The starting design was a 63-residue helical minibinder set against a bacterial protein containing the allosteric (dimerisation) domain of 2-isopropylmalate synthase, LeuA.

Target sequence: MPERPVIVHVQESLEGGDVRVTVTLSWEDEEFSGQAVGGTGDSTLPRLVGEATLHAIEKVAHDAITLDLSAVATQELGDVRIALAQVDITNLSERFVGSAVIRDDDPSLATVRAVLDALNRRISLLDS

Starting design: PEYLKAFPSYDDFLGLALMLAIYGGSLKSGKEKRRRRAREKIQEFREKYGAEAVDRTLALFGF

Structure prediction before any mutation:
């Protein structure tokens, strides 16, 4: 069964005019981090979180994969909020979609989970 | 493409492609344990899915 990256930290720093997001993943007993930086004062945070997650995943693959975050969103489904992510793998011209329920009013963690869900869903089909 | 016929479905191909990109990239790790595991996993995939299918998939990522 293939192993999956595990979320270690999601860190968000607000300094002056910038927000820095760092996502740290663990895979096979090694940590990999990705970062994204953007402006403050609007709803850009989910996009920065998703981008930082993709950068961490690219580190897991030692930059062999080029990933693009084509969309992020939050959607309501009844009384539940869901984070959504669309991830493109440019090498394959393929688009994957992932989702995660937002728990504990933590949409950033749910966004990381949605990005990982997009990629892990395909990996889980390789069950031997 | 003809090499896709070796897979039960296109989703199985996509899953293998992602795993091979990760382990192919791991061959460049500075850690010998990581490199050894990558070689072992790639050989396992070659035995399971066929050497040609794996090698062509690795070539998609430049390996």
């Amino acid at each position: 069964m293939p192993e999956r990256p595990v979320i270690v930290h999601v860190q968000e720093s607000l300094e002056g005019g910038d927000v820095r997001v760092t996502v740290t993943l663990s895979w096979e007993d090694e940590e990999f981090s990705g970062q994204a930086v953007g402006g403050t004062g609007d709803s850009t945070l989910p996009r920065l979180v998703g981008e930082a997650t993709l950068h961490a995943i690219e580190k897991v693959a030692h930059d062999a994969i080029t990933l693009d975050l084509s969309a992020v969103a939050t959607q309501e489904l009844g009384d539940v909020r869901i984070a959504l992510a669309q991830v493109d793998i440019t090498n394959l011209s393929e688009r994957f979609v992932g989702s995660a329920v937002i728990r504990d009013d933590d949409p950033s963690l749910a966004t990381v989970r949605a990005v990982l869900d997009a990629l892990n869903r395909r990996i889980s089909l390789l069950d031997s | 493409p003809e090499y896709l016929k070796a897979f039960p479905s296109y989703d199985d191909f996509l899953g293998l492609a992602l795993m091979l990109a990760i382990y192919g990239g791991s061959l460049k790790s500075g850690k010998e344990k990581r490199r050894r595991r990558a070689r072992e996993k790639i050989q396992e995939f070659r035995e399971k899915y066929g050497a040609e299918a794996v090698d062509r998939t690795l070539a998609l990522f430049g390996f």

All structures and outcomes here were computed, and none was measured in an experiment.

The binder's second helix supplied the middle of the interface, laying Leu14, Leu18, Met19 and Ile22 across a hydrophobic target surface that included Trp27, Ile89, Phe96 and Ile123. At one end, the binder's Tyr10 hydrogen-bonded to target Glu94, and its Asp11 formed a salt bridge with target Arg122. At the other, its Lys31, Arg34 and Arg37 met the target's acidic Glu28 and Glu30. Phe61, on the binder's fourth helix, rested against target Asn91 and Leu92.

## Design 1: L18I/I22L

Predicted binding improved after L18I/I22L. On the second helix, Ile18 kept the leucine's contacts with target Ile89 and Ile123. Leu22 stayed against target Trp27, added a backbone hydrogen bond to it, and traded Ala61 for Pro5 and Val60. Both changes moved a side-chain branch while preserving size, which suggests a better fit of shapes, though neither can take the credit alone. This became the working design.

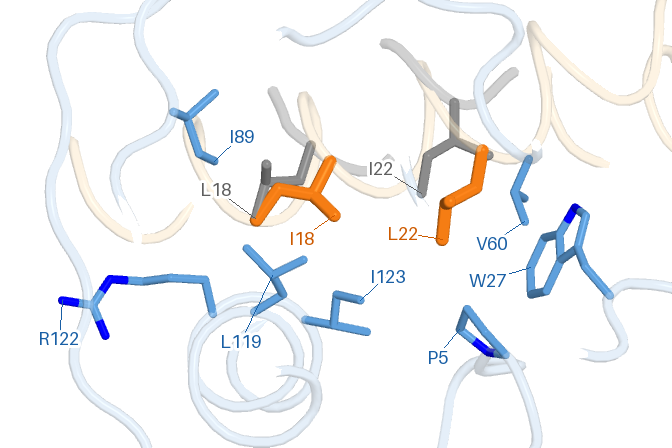
L18I/I22L, with old side chains in gray, new ones in orange, and target residues including Trp27, Val60, Ile89 and Ile123 in blue. The close-ups each come from a single predicted structure, whose polar contacts are dashed; the text counts only contacts that most of the models share.

## Design 2: L14E/L60F

With L14E/L60F introduced, the modelled affinity held steady. Glu14 remained against target Glu94 and Phe96 and gained a salt bridge to Arg122, but brought its negative charge close to that of Glu94. On the fourth helix, Phe60 lay against target Asn91 and Leu92, where leucine had only grazed Leu92. Gains and costs may have cancelled, and neither change was kept.

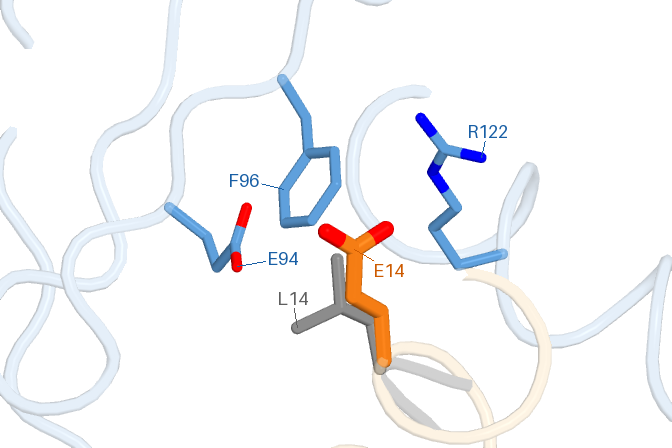
L14E beside target Glu94, Phe96 and Arg122.

## Design 3: Y10F/I18Q

The Y10F/I18Q variant was predicted to bind far less tightly than the working design, and it could not be placed reliably on the target. Phe10 lacked the hydroxyl that had bonded to target Glu94, while Gln18 put a polar amide where isoleucine had met target Ile89 and Ile123. Either could have been costly, and both were dropped.

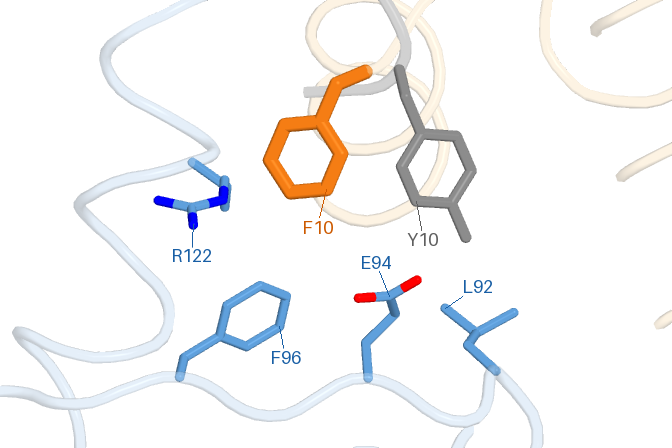
Y10F, with the variant laid onto the earlier design's pose, near target Leu92, Glu94, Phe96 and Arg122.

## Design 4: A21G

Taken on its own, A21G appeared to favor binding strongly in the prediction. Ala21, on the second helix, had pressed against target Ile65, whereas glycine only brushed Ala61, Ala64 and Ile65. The binder's Asp12, Ala17 and Ile18 gained contacts with target Leu125, Leu92 and Leu119 respectively, although Leu22 lost those it had recently acquired. Glycine usually costs a helix some stability, but removing the methyl group may have let this one settle better against the target. A21G joined the working design.

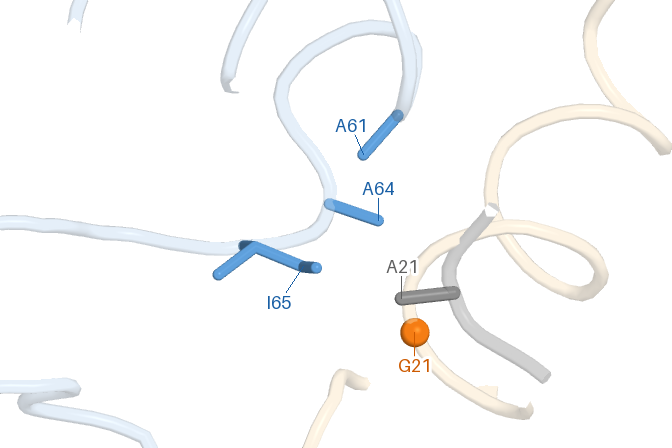
A21G opposite target Ala61, Ala64 and Ile65.

## Design 5: L22W

Computed binding deteriorated sharply after L22W. Leucine had sat among target Trp27, Ala61 and Ile65, and tryptophan reached these as well as Pro5, Ile57, Val60 and Ile123. Elsewhere, the binder's Asp12 lost target Leu125 and its Lys28 lost His62. The large ring may have disturbed the seating of the helix, so touching more residues brought no benefit. Leu22 stayed.

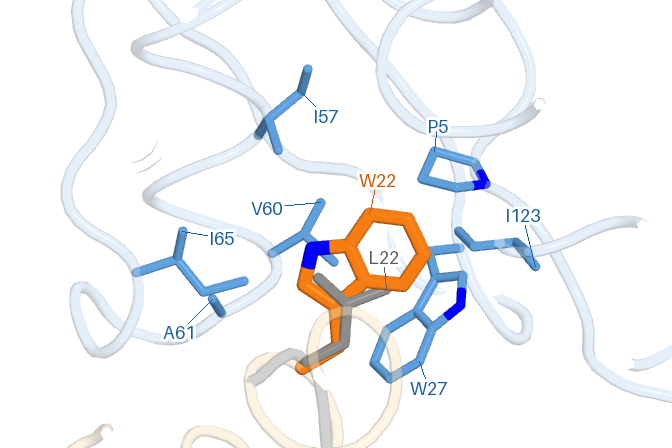
L22W among target residues including Trp27, Ile57, Ala61 and Ile65.

## Design 6: G21A/L22I

With G21A/L22I introduced, the predicted affinity fell steeply. Both positions returned to their starting residues and contacts, Ala21 against target Ile65 and Ile22 against Trp27 and Ala61. The contacts that binder Asp12 and Ile18 had gained in design 4 disappeared. That earlier comparison suggests the restored methyl group was much of the problem, though the share due to Ile22 was not isolated. The pair was rejected.

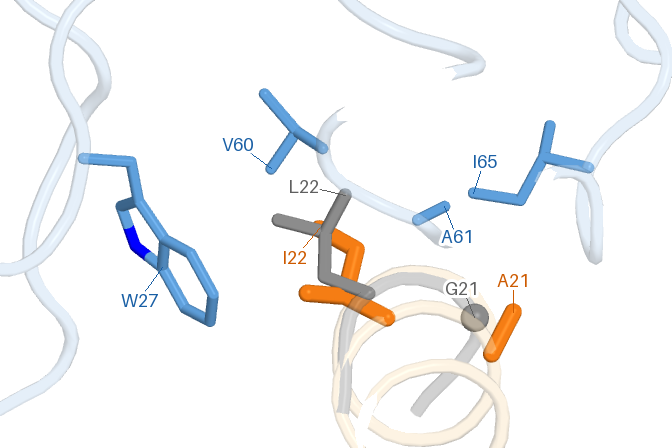
G21A/L22I beside target Trp27, Val60, Ala61 and Ile65.

## Design 7: G21W/S29Y

The G21W/S29Y variant was expected to bind far more weakly than the working design. No trustworthy arrangement of the complex emerged, so the new contacts were unknown. Tryptophan probably could not fit near target Ala61, Ala64 and Ile65, where even alanine had fared badly. Replacing the binder's loop residue Ser29, which had been touching target His62, may also have mattered. Neither change was carried forward.

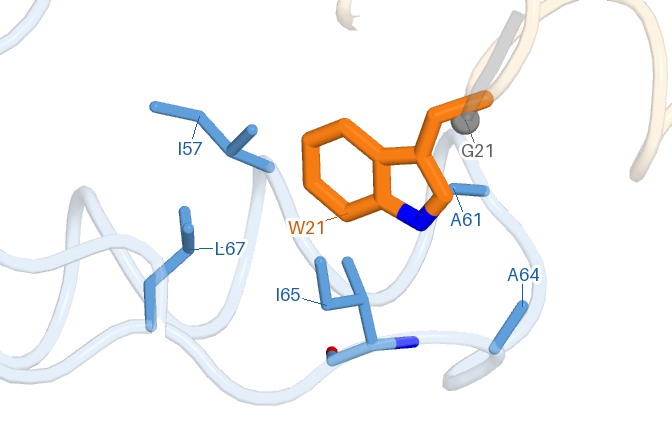
G21W with target Ile57, Ala61, Ala64, Ile65 and Leu67.

## Design 8: G15N/M19I

Taken together, G15N/M19I appeared to weigh heavily against predicted binding. On the second helix, Gly15 had skimmed target Arg122, Ile123 and Leu126, and asparagine now leaned on Arg122. Met19 had reached target Pro2, Ile123 and Leu126, but the shorter, branched isoleucine kept only Pro2. Crowding at one position and lost reach at the other were both plausible causes. The working design was unchanged.

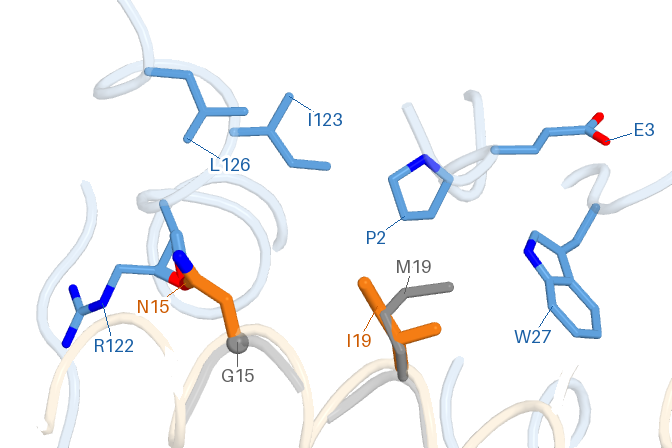
G15N/M19I near target residues including Pro2, Arg122, Ile123 and Leu126.

## Design 9: L16A

Modelled binding improved after L16A. This second-helix position made only glancing contact with target Leu126 before and after, so its own contacts did not explain the gain. However, binder Phe45, on the third helix, now reached Leu126, and Leu14 met target Arg122, while Asp12 lost target Leu125. The smaller side chain may have given its neighbors room to adjust. L16A entered the working design.

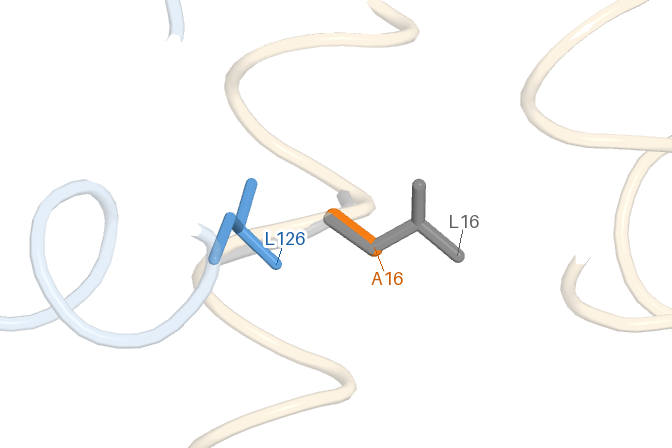
L16A next to target Leu126.

## Design 10: K31E/L60I

With K31E/L60I in place, the computed affinity stayed about level. Reversing the charge at binder loop position 31 removed a salt bridge to target Glu30 and left no lasting contact there. Ile60 kept the leucine's contact with target Leu92 and added Asn91. Either the salt bridge mattered little or gains elsewhere offset its loss. The pair was not adopted.

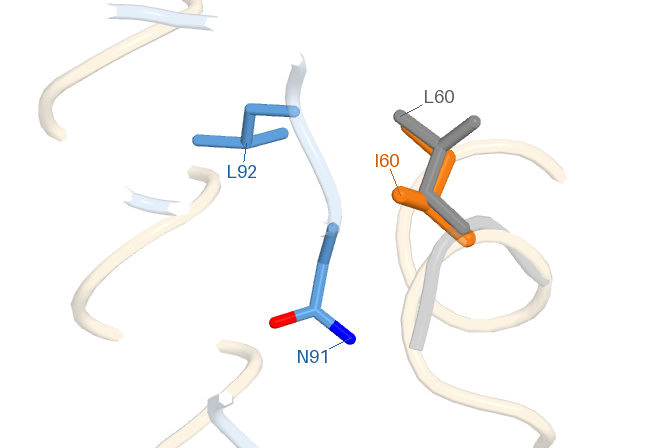
L60I beside target Asn91 and Leu92.

## Design 11: K28Q

The K28Q variant was predicted to bind about as tightly as the working design. Lys28, at the end of the second helix, had lain against target His62 and hydrogen-bonded to its backbone. Glutamine hardly reached that residue, while binder Leu22 regained target Pro5. The lysine's hydrogen bond seemed dispensable, but the working design kept Lys28.

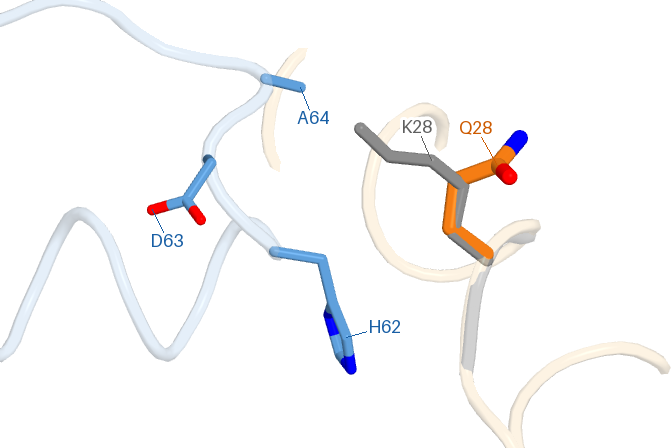
K28Q near target His62, Asp63 and Ala64.

## Design 12: D11L

On its own, D11L appeared to disfavor binding in the model. Asp11, early in the second helix, had formed a salt bridge with target Arg122. Leucine still touched Arg122 and also reached Leu125, but could not pair with the arginine's charge. The extra hydrophobic contact apparently did not make up for that, and the change was dropped.

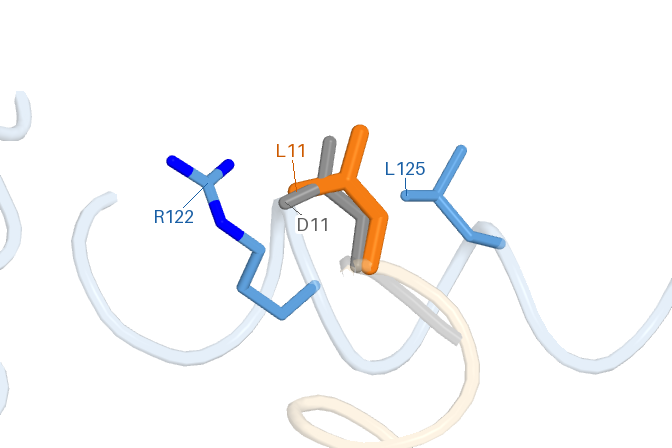
D11L with target Arg122 and Leu125.

## Design 13: D11M

Predicted binding deteriorated after D11M. Like leucine, methionine lay against target Arg122 and Leu125 without a salt bridge, and binder Ile18 lost target Phe96 and Leu119 while gaining Arg122. A branched and a flexible hydrophobic side chain had now both fallen short, pointing to the missing negative charge as the likely cause. Asp11 remained.

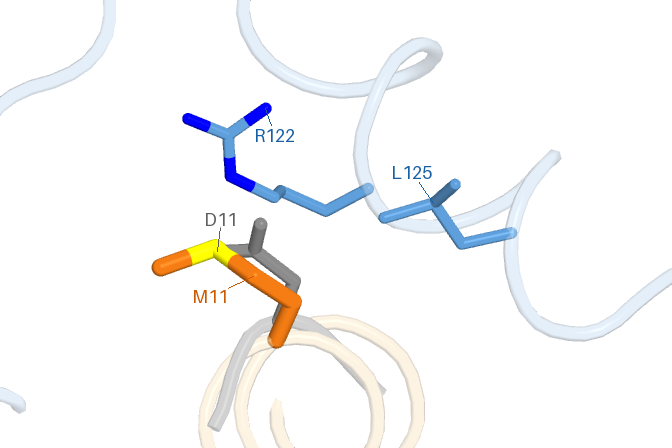
D11M with target Arg122 and Leu125.

## Design 14: G15Q

With G15Q introduced, the expected affinity fell. Glutamine rested on target Arg122, which glycine had only skimmed. The binder's Asp11 and Leu14 lost their close packing with that arginine, and Ile18 lost target Leu119. A side chain at position 15 seemed to get in the way of its neighbors, so Gly15 was retained.

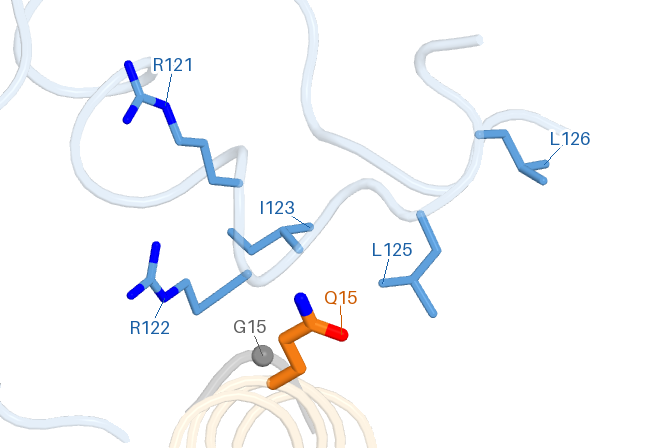
G15Q facing target residues including Arg122, Ile123 and Leu126.

## Design 15: F61W

The F61W variant was computed to bind far less tightly than the working design. Phe61 had fitted against target Ile65, Asn91 and Leu92, and tryptophan added Ile89. Meanwhile, binder Ala17 lost target Leu92, Ile18 lost target Phe96, and Lys28 lost its hydrogen bond to target His62. The bigger ring on the fourth helix may have nudged the second helix out of position. Phe61 stayed.

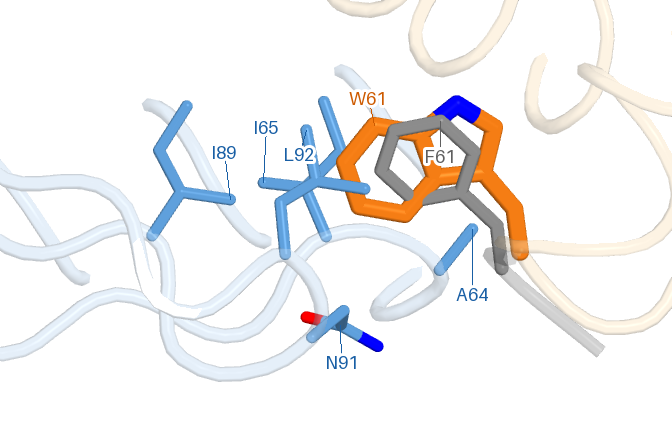
F61W among target Ala64, Ile65, Ile89, Asn91 and Leu92.

## Design 16: G15Y/A16F

As a pair, G15Y/A16F appeared to disfavor predicted binding strongly, and the binder's position on the target became uncertain. Aromatic rings replaced small residues that had lain near target Arg122, Ile123 and Leu126. Crowding would fit the earlier preference for small residues at both positions, though the two effects could not be separated. Both changes were discarded.

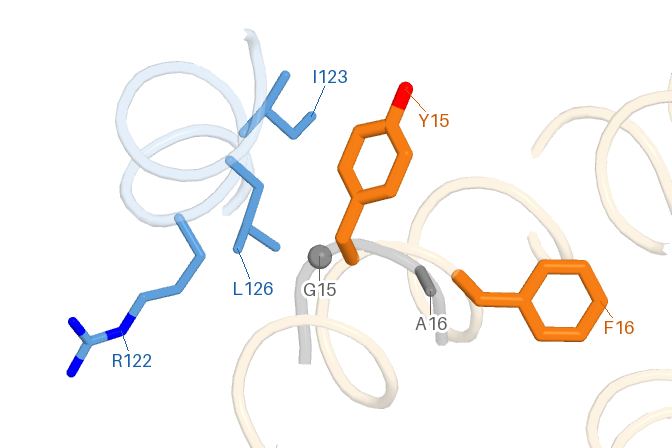
G15Y/A16F with target Arg122, Ile123 and Leu126.

## Design 17: R37K

Modelled binding remained comparable after R37K. On the third helix, lysine lay against target Glu28 and formed a salt bridge with it, just as arginine had. Either positive side chain seemed able to do the job, and the working design kept Arg37.

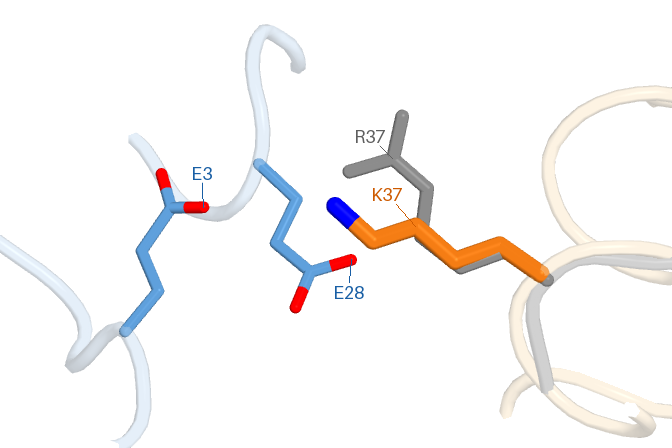
R37K near target Glu3 and Glu28.

## What the predictions favored

The best design overall was design 9, which carried L16A/L18I/A21G/I22L. It was predicted to bind far better than the start, and its interface was modelled with confidence.

Final design: PEYLKAFPSYDDFLGAAIMLGLYGGSLKSGKEKRRRRAREKIQEFREKYGAEAVDRTLALFGF

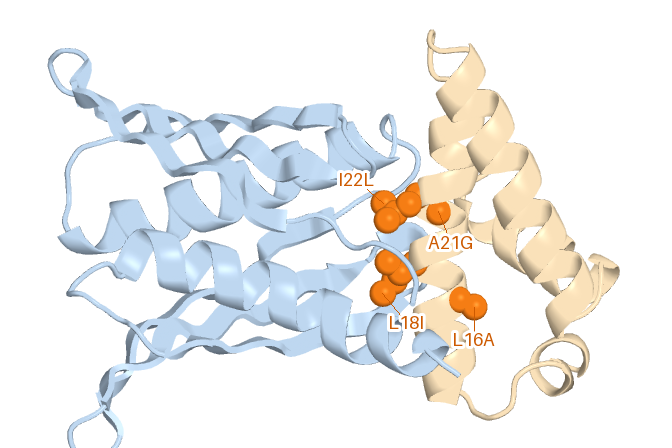
The whole final complex, with the target in pale blue, the binder in pale orange, and side chains that differ from the start as orange spheres.

The predictions favored a binder helix with medium-sized hydrophobic side chains along its contact face. Leu14 met target Phe96, Ile18 met Ile89, Phe96, Leu119 and Ile123, Met19 reached Pro2, Ile123 and Leu126, and Leu22 sat among Trp27, Ala61 and Ile65. Between these, small residues did best: glycine at binder positions 15 and 21, where the target's helices passed close by, and alanine at 16. Phenylalanine at binder position 61 covered target Ile65, Asn91 and Leu92.

Around that core, the predictions favored a negative charge at binder position 11 for target Arg122. The best design also kept Tyr10 bonded to target Glu94 and Arg34 paired with target Glu28 and Glu30, though neither was changed on its own. Other polar positions looked more forgiving, with the binder tolerating glutamine at 28, lysine at 37 and, alongside L60I, glutamate at 31.

The changes to avoid, by these predictions, were added bulk at binder positions 15, 16 and 21, tryptophan at 22 or 61, and hydrophobic replacements for Asp11. A polar residue at 18 and a shorter one at 19 were also suspect, although each was tried only alongside another change.